Biochemist: The target is an inovirus Gp2 family protein from Shewanella: MDIVHRELQLHLNSQYYCLALDKLDLISQTMRAALNKYSRVFMVRFDVHLPGLNLKYSPKIYDSAVIDRFIDYLKGTIQKGSFPQGCKGKQAYPSKMYYAWSRHYSDADTDHYHVVIFLNHDVYSHLGDFSVHGYNLNTKIVEAWACALELDSDSTKFLVDYPEDTPVYYLNRNAKKFPLTFDKAFFRLSYLAKLGTKHYEDRMHSFGCSIVLDSH

The starting minibinder is: MRKPKEGQTDEEFEEAEEIFEGLADAFRAQSAKAKESGSVEDQKLALEIFDITWEFIVDNFAPQ

The predicted pose of the binder on its target:
């Protein structure tokens, strides 16, 4: 490898590492912002998938703006209100939604987005609180994704996926072991920064969150 | 969130948590150094510590 190729490769690697570290910093700042707003935070990890390849669909319809529409619809629904933790069919309370997402480009499958949201744990305590028939956080996520895709909820519910390991985390700023629980949640989200950076060179809209760095 | 692995003693679990805390601190220190220096080598090391920390979590803690 000649000197010119080596210098170009070192430059490309520097951009990758710097961008990955910036994303991790943004994820950490997003978590801290949620915990500054709410002492008890409900964190939810999920994936949303683009529909499979279809002769009628153009992937470009969904690529750059679909995730932004999803976030806007979901945020709007969550911030209008929900039932307080343990409260069934009563008055709805709003929650601010903090979030981060990264785009995963698949060679063998359709693209999808890794998403995390952070909500007021006093309002949201479960993905599917079945004590509230047919209306829960999972339903809100599915409906928001359906709205973003311009599909119905029945077609869309299989495009929302929760990790097998642990889709939910409970963070409490006042807990005795809070620094340890914060760090475990942070490192669990780490792959959002790494997955996005593997494909970032040719794609502009691969990461987003509630906190925006000025220099980028 | 974090759980002992099957067969892990309470002492082994507590030691694993202490090692993890040290790794997380090392990542934060190196990340801060990399931000200040802007050097590729410092940035790469920060991400290597990050990867080691994640591998440690997978190896030493069970999922919830």
């Amino acid at each position: 490898m000649d000197i010119v190729h080596r210098e170009l490769q070192l430059h490309l690697n520097s951009q990758y590492y710097c961008l990955a570290l910036d994303k991790l910093d943004l994820i950490s700042q997003t978590m801290r912002a949620a915990l500054n707003k709410y002492s008890r935070v409900f964190m939810v990890r999920f994936d949303v998938h683009l529909p499979g390849l279809n002769l009628k669909y153009s992937p470009k319809i969904y690529d750059s703006a679909v995730i932004d529409r999803f976030i806007d619809y979901l945020k709007g629904t969550i911030q209008k209100g929900s039932f307080p933790q343990g409260c069934k069919g009563k008055q709805a309370y709003p929650s601010k939604m903090y979030y981060a997402w990264s785009r995963h480009y698949s060679d063998a499958d359709t693209d999808h987005y890794h998403v995390v949201i952070f909500l007021n744990h006093d309002v949201y305590s479960h993905l599917g609180d079945f004590s509230v028939h047919g209306y829960n956080l999972n339903t809100k996520i599915v409906e928001a994704w359906a709205c973003a895709l311009e599909l119905d909820s029945d077609s869309t519910k299989f495009l929302v996926d929760y990790p097998e390991d642990t889709p939910v985390y409970y963070l409490n700023r006042n807990a005795k072991k809070f620094p340890l629980t914060f760090d475990k949640a942070f490192f669990r989200l780490s792959y959002l920064a790494k997955l996005g950076t593997k494909h970032y060179e040719d794609r502009m809209h691969s990461f987003g969150c509630s906190i925006v760095l000025d220099s980028h | 969130m974090r759980k002992p692995k099957e067969g892990q003693t309470d002492e082994e679990f507590e030691e694993a948590e202490e090692i993890f805390e040290g790794l997380a601190d090392a990542f934060r220190a190196q990340s801060a150094k990399a931000k200040e220096s802007g050097s590729v080598e410092d940035q790469k090391l920060a991400l290597e510590i990050f990867d080691i920390t994640w591998e440690f979590i997978v190896d030493n803690f069970a999922p919830q």

Structural biologist: All the structures and binding outcomes we discuss are computed predictions, not measurements.

Biochemist: Do E15R and T53V make it a weaker binder?

Structural biologist: Binder E15, in helix 1, has no steady target contact, while T53, in helix 2, rests on target F187. Predicted binding is far stronger, in fact, so both edits stay. V53 still meets F187 and R15 finds no steady partner, so the contacts don't explain the gain.

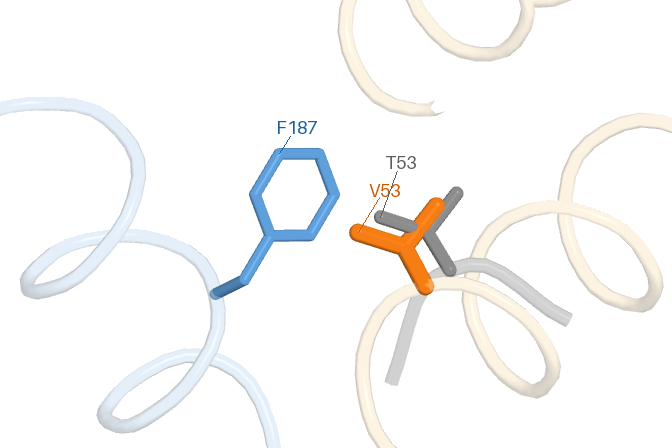
T53V beside target F187, with the old side chain gray, the new one orange and target residues blue. The close-ups each come from a single predicted structure, whose polar contacts are dashed; the text follows the consensus of the predictions, so the two can differ.

Biochemist: Do Q43R and I57L, in helix 2, strengthen or weaken the complex?

Structural biologist: Q43 lies against target C18 and L21, and I57 against target K184 and F187. The pair greatly weakens the modelled complex and is dropped. No reliable binding arrangement emerges. Arginine may suit that nonpolar patch poorly, but neither edit is isolated.

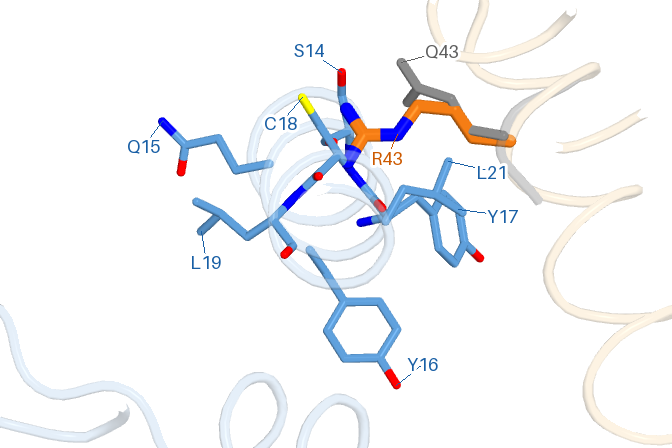
Q43R overlaid on the earlier pose, near target C18 and L21.

Biochemist: Can F20M and K35Q, in helix 1, be regarded as beneficial?

Structural biologist: F20 nestles among target L180, D183, K184 and F187, and K35 forms a salt bridge with target D25. No, they are predicted to be highly detrimental, and neither stays. The binder's placement becomes uncertain, perhaps through losing the ring, the charge pair or both.

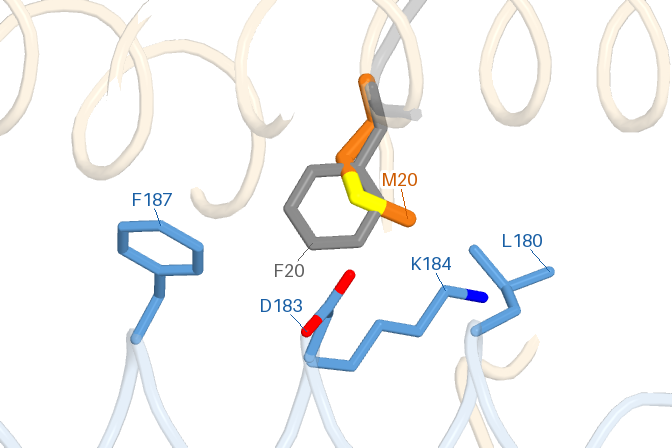
F20M on the earlier pose, among target L180, D183, K184 and F187.

Biochemist: Does F20M with R28M improve binding, or is it a liability?

Structural biologist: F20 fills that same site, and R28, along the same helix, pairs with target D183. It's a severe predicted liability, also discarded. Again the binder cannot be placed reliably. The shared F20M is suspect, since flexible methionine lacks a flat packing face, though each design also removes a salt bridge.

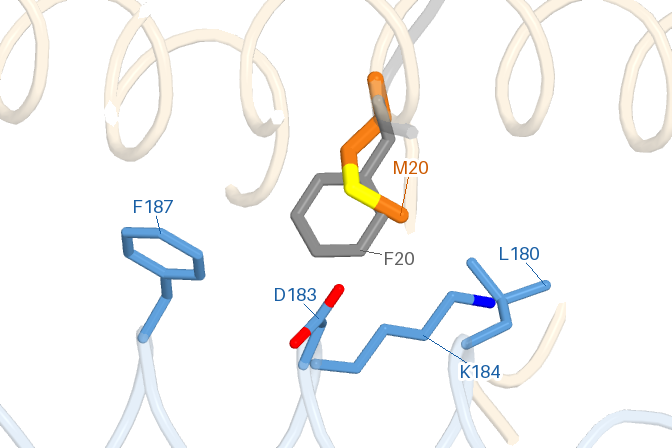
F20M on the earlier pose, beside target D183 and F187.

Biochemist: Are R2S and V53T a downgrade from the best design so far?

Structural biologist: R2, in the opening loop, touches target T181 and K184, and V53 touches target F187. No, they're a predicted upgrade, and both carry forward. S2 keeps K184, T53 keeps F187, and binder F27 regains target F186. Valine therefore seems unnecessary at 53, though the gain's source is unclear.

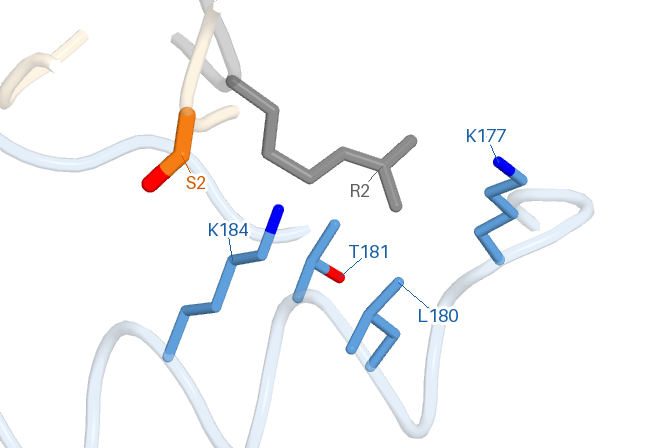
R2S near target T181 and K184.

Biochemist: Do E21S and W54F give a weaker binder?

Structural biologist: E21, in helix 1, contacts target L180, and W54, in helix 2, target Y191. Not weaker, just equivalent in the prediction, so neither is adopted. S21 loses its contact, F54 shifts to target R188, and binder F50 gains target F186. Losses and gains may cancel.

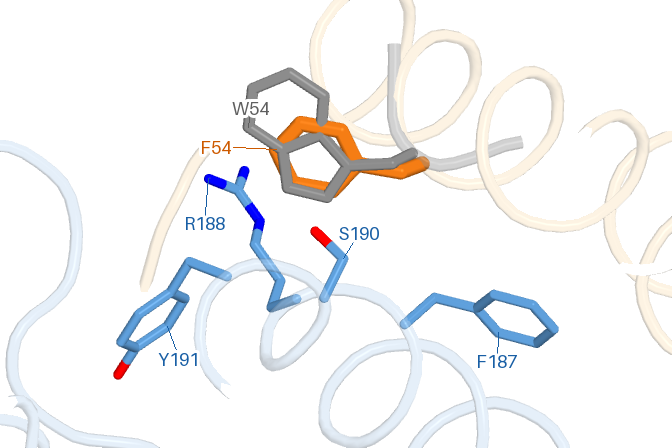
W54F near target R188 and Y191.

Biochemist: Do W54P and P63D strengthen the complex or weaken it?

Structural biologist: W54 leans on target Y191, and P63, in the tail, on target D165 and T166. They weaken it sharply in the model and are rejected. P54 only grazes target F187 and S190, and D63 has no steady partner. Proline plausibly distorts helix 2 while removing aromatic packing.

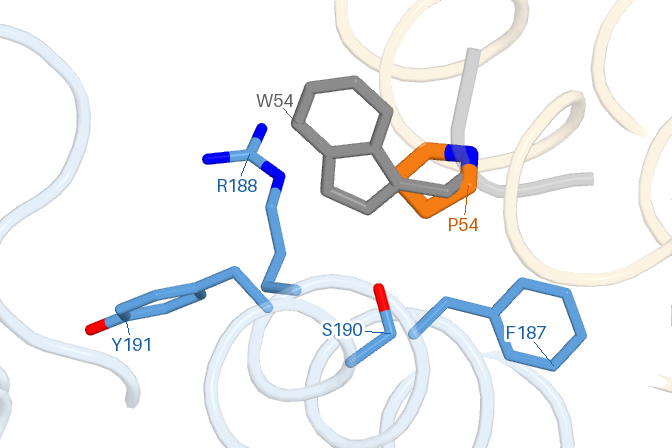
W54P near target F187, S190 and Y191.

Biochemist: Are L47K and Q64I beneficial for engaging the target?

Structural biologist: L47, in helix 2, sits against target Y17, A20 and L21, while terminal Q64 brushes target V168 and Y170. No, the predicted harm is large, so both go. K47 retains only Y17, I64 makes glancing contacts, and binder D51 loses its salt bridge to target K194. A charge on that hydrophobic patch is the likelier cause.

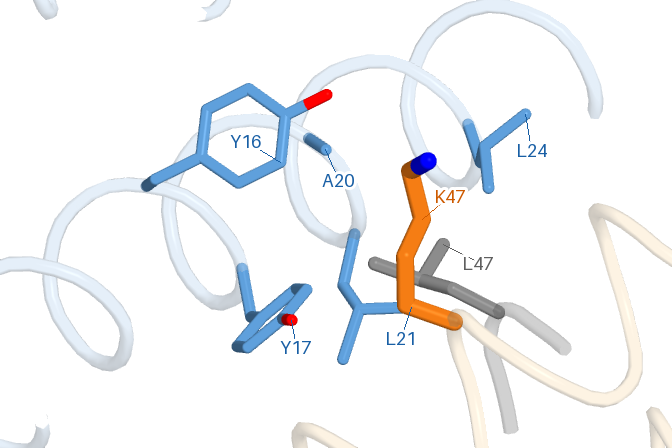
L47K near target Y17, A20 and L21.

Biochemist: Are M1Q and V40M an improvement or a liability?

Structural biologist: M1 touches target T181, and V40, early in helix 2, target S14 and Y17. Neither; the prediction is neutral, and the best design so far stands. Q1 skims target Y169 and Y170, while M40 keeps valine's partners, suggesting room for a longer side chain.

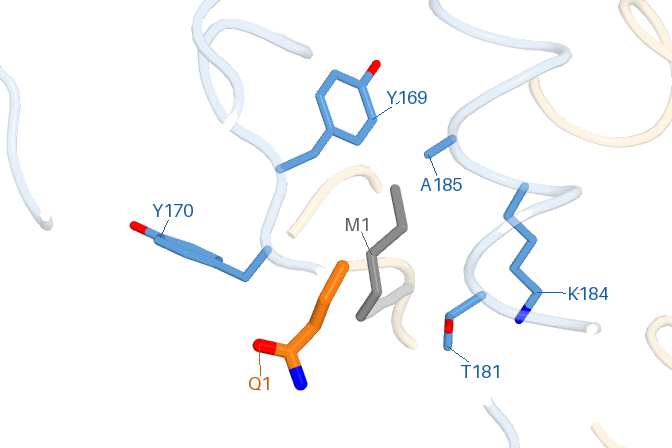
M1Q near target Y169, Y170 and T181.

Biochemist: Should A24V with A62I be considered a downgrade?

Structural biologist: A24, in helix 1, contacts target D183 and F187, and A62, in the tail, just reaches target R188. No, it's essentially a lateral move in the model, and isn't kept. V24 holds the same partners and I62 meets target D165, perhaps offsetting losses such as binder F61's backbone hydrogen bond to R188.

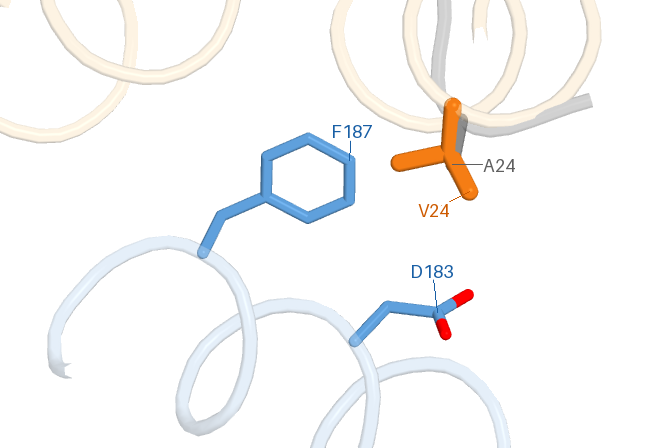
A24V beside target D183 and F187.

Biochemist: Does W54F with I57G make the binder weaker?

Structural biologist: W54 contacts target Y191, while I57 touches target K184 and R188, with a backbone hydrogen bond to the latter. Not weaker; it's predicted to be stronger, and becomes the best design so far. F54 reaches both R188 and Y191, and G57 has no steady contact. Binder F50 gains Y191 and binder V58 gains R188. Less bulk may let helix 2 settle differently, though W54F brings no net gain alongside E21S.

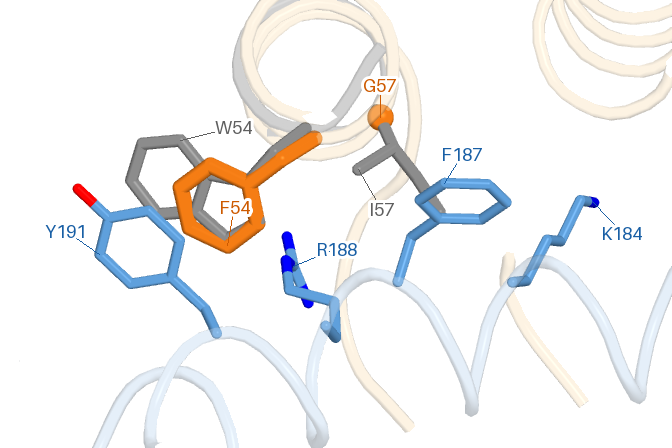
W54F and I57G near target K184, F187, R188 and Y191.

Biochemist: Is the complex stronger or weaker with R28H and A46Y?

Structural biologist: R28 pairs with target D183, and A46, in helix 2, sits against target L21. It's predicted to be much weaker, so neither stays. There is no dependable pose to inspect. Tyrosine may crowd L21, and mostly neutral histidine would replace arginine's charge poorly.

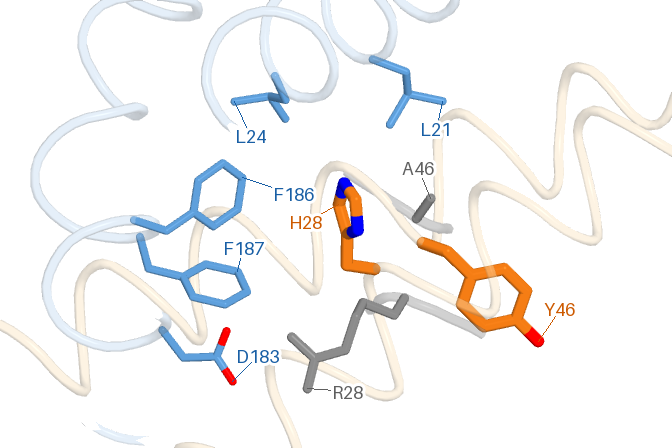
A46Y and R28H on the earlier pose, near target L21 and D183.

Biochemist: Can S2R and V58D be counted as beneficial?

Structural biologist: S2 hydrogen-bonds to target K184, and V58, late in helix 2, rests on target R188. No, they're computed to be very detrimental and are dropped. The binding geometry is unresolved. Earlier designs accommodate R2, so I suspect aspartate, which favors neither helices nor nonpolar packing.

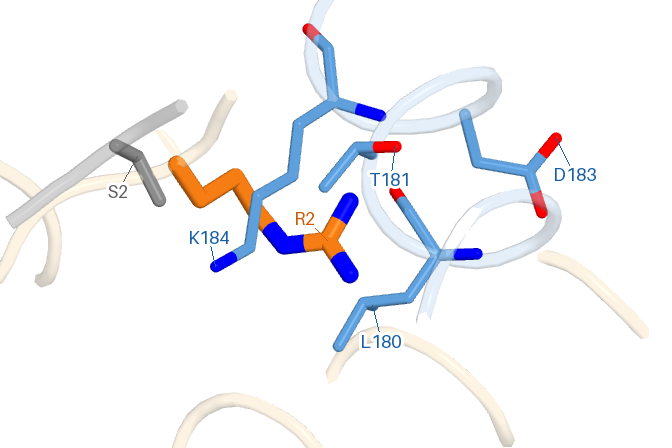
S2R on the earlier pose, near target T181 and K184.

Biochemist: Do A34Y and D51R improve binding, or are they a liability?

Structural biologist: A34, in helix 1, grazes target L21, and D51, in helix 2, pairs with target K194. They're a major predicted liability and aren't retained. Y34 now lies against L21, but R51 has no steady contact. Replacing an acid with a positive charge near lysine probably outweighs any added packing.

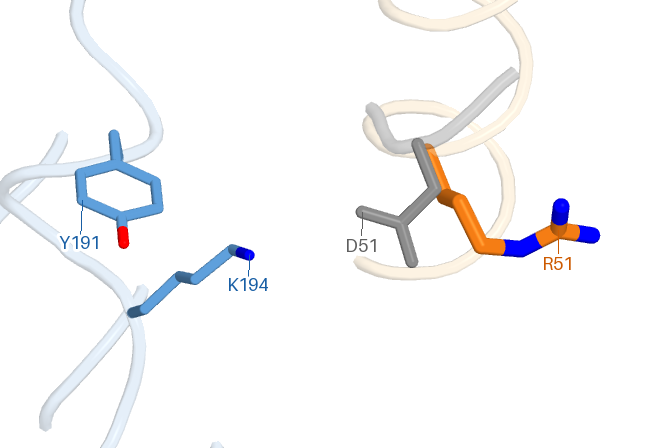
D51R near target Y191 and K194.

Biochemist: Is the design with R28N and F61Y a downgrade?

Structural biologist: R28 bridges to target D183, and F61, in the tail, contacts target K184. Yes, a predicted downgrade, so it's set aside. Y61 keeps K184, whereas short, neutral N28 loses contact, pointing to the missing salt bridge.

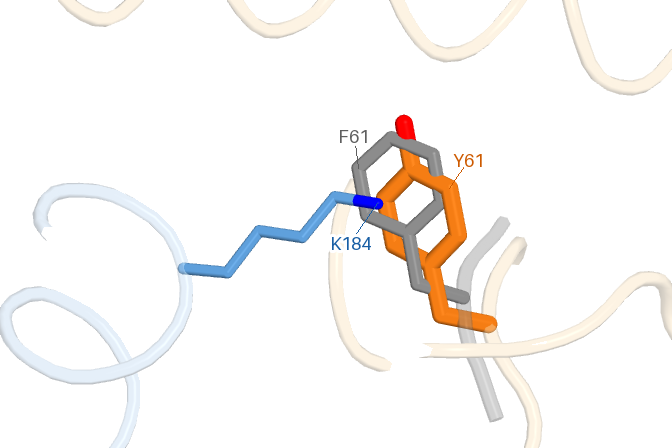
F61Y beside target K184.

Biochemist: Do E17L and F27V, in helix 1, make a weaker binder?

Structural biologist: E17 forms salt bridges with target K177 and K184, and F27 spans target L21, L24, F186 and F187. Yes, far weaker by prediction, and both are discarded. No trustworthy placement results. Leucine cannot pair with lysines and valine is probably too short for that span, so either could be responsible.

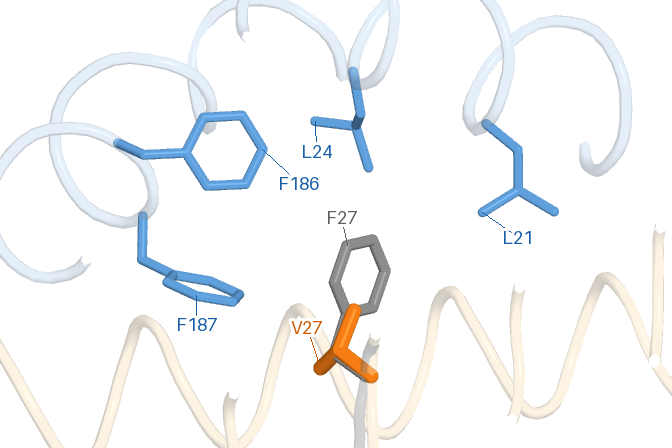
F27V on the earlier pose, among target L21, L24, F186 and F187.

Biochemist: Do S2E and F20K strengthen or weaken the complex?

Structural biologist: Both S2 and F20 contact target K184, with F20 also against target L180, D183 and F187. The edits greatly weaken the predicted complex and are left out. The pose is uncertain, but lysine likely suits the ring's largely nonpolar site poorly, and S2E may contribute.

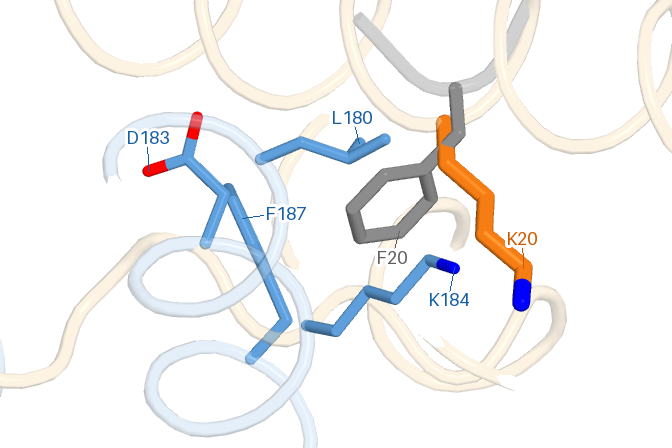
F20K on the earlier pose, among target L180, D183, K184 and F187.

Biochemist: Which design is best overall?

Structural biologist: The one carrying R2S, E15R, W54F and I57G, predicted to bind far better than the start: MSKPKEGQTDEEFERAEEIFEGLADAFRAQSAKAKESGSVEDQKLALEIFDITFEFGVDNFAPQ

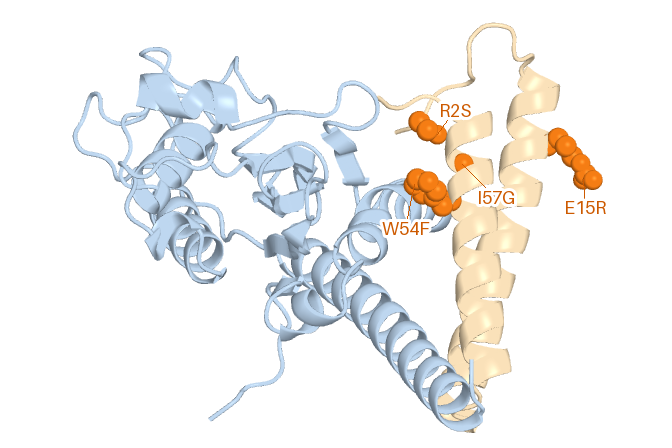
The final complex, with the target pale blue, the binder pale orange and side chains that differ from the start as orange spheres.

Biochemist: What does this target want from a binder?

Structural biologist: The edits come in pairs, so individual preferences are inferred. The predictions favor a hydrophobic center, with binder aromatics F20, F27 and F50 around target F187, and binder L47 and a small A46 against target L21. Around it they favor complementary charges: binder E17 with target K177 and K184, R28 with target D183, K35 with target D25, and D51 with target K194. Near target R188 and Y191, they prefer binder F54 combined with G57 and a nonpolar V58.

Binder positions 1, 21, 24, 40 and 62 appear tolerant of the edits tried. The predictions disfavor new charges at 20, 43, 47 or 58, proline at 54, bulk at 46, losing the rings at 20 or 27, and breaking the salt bridges.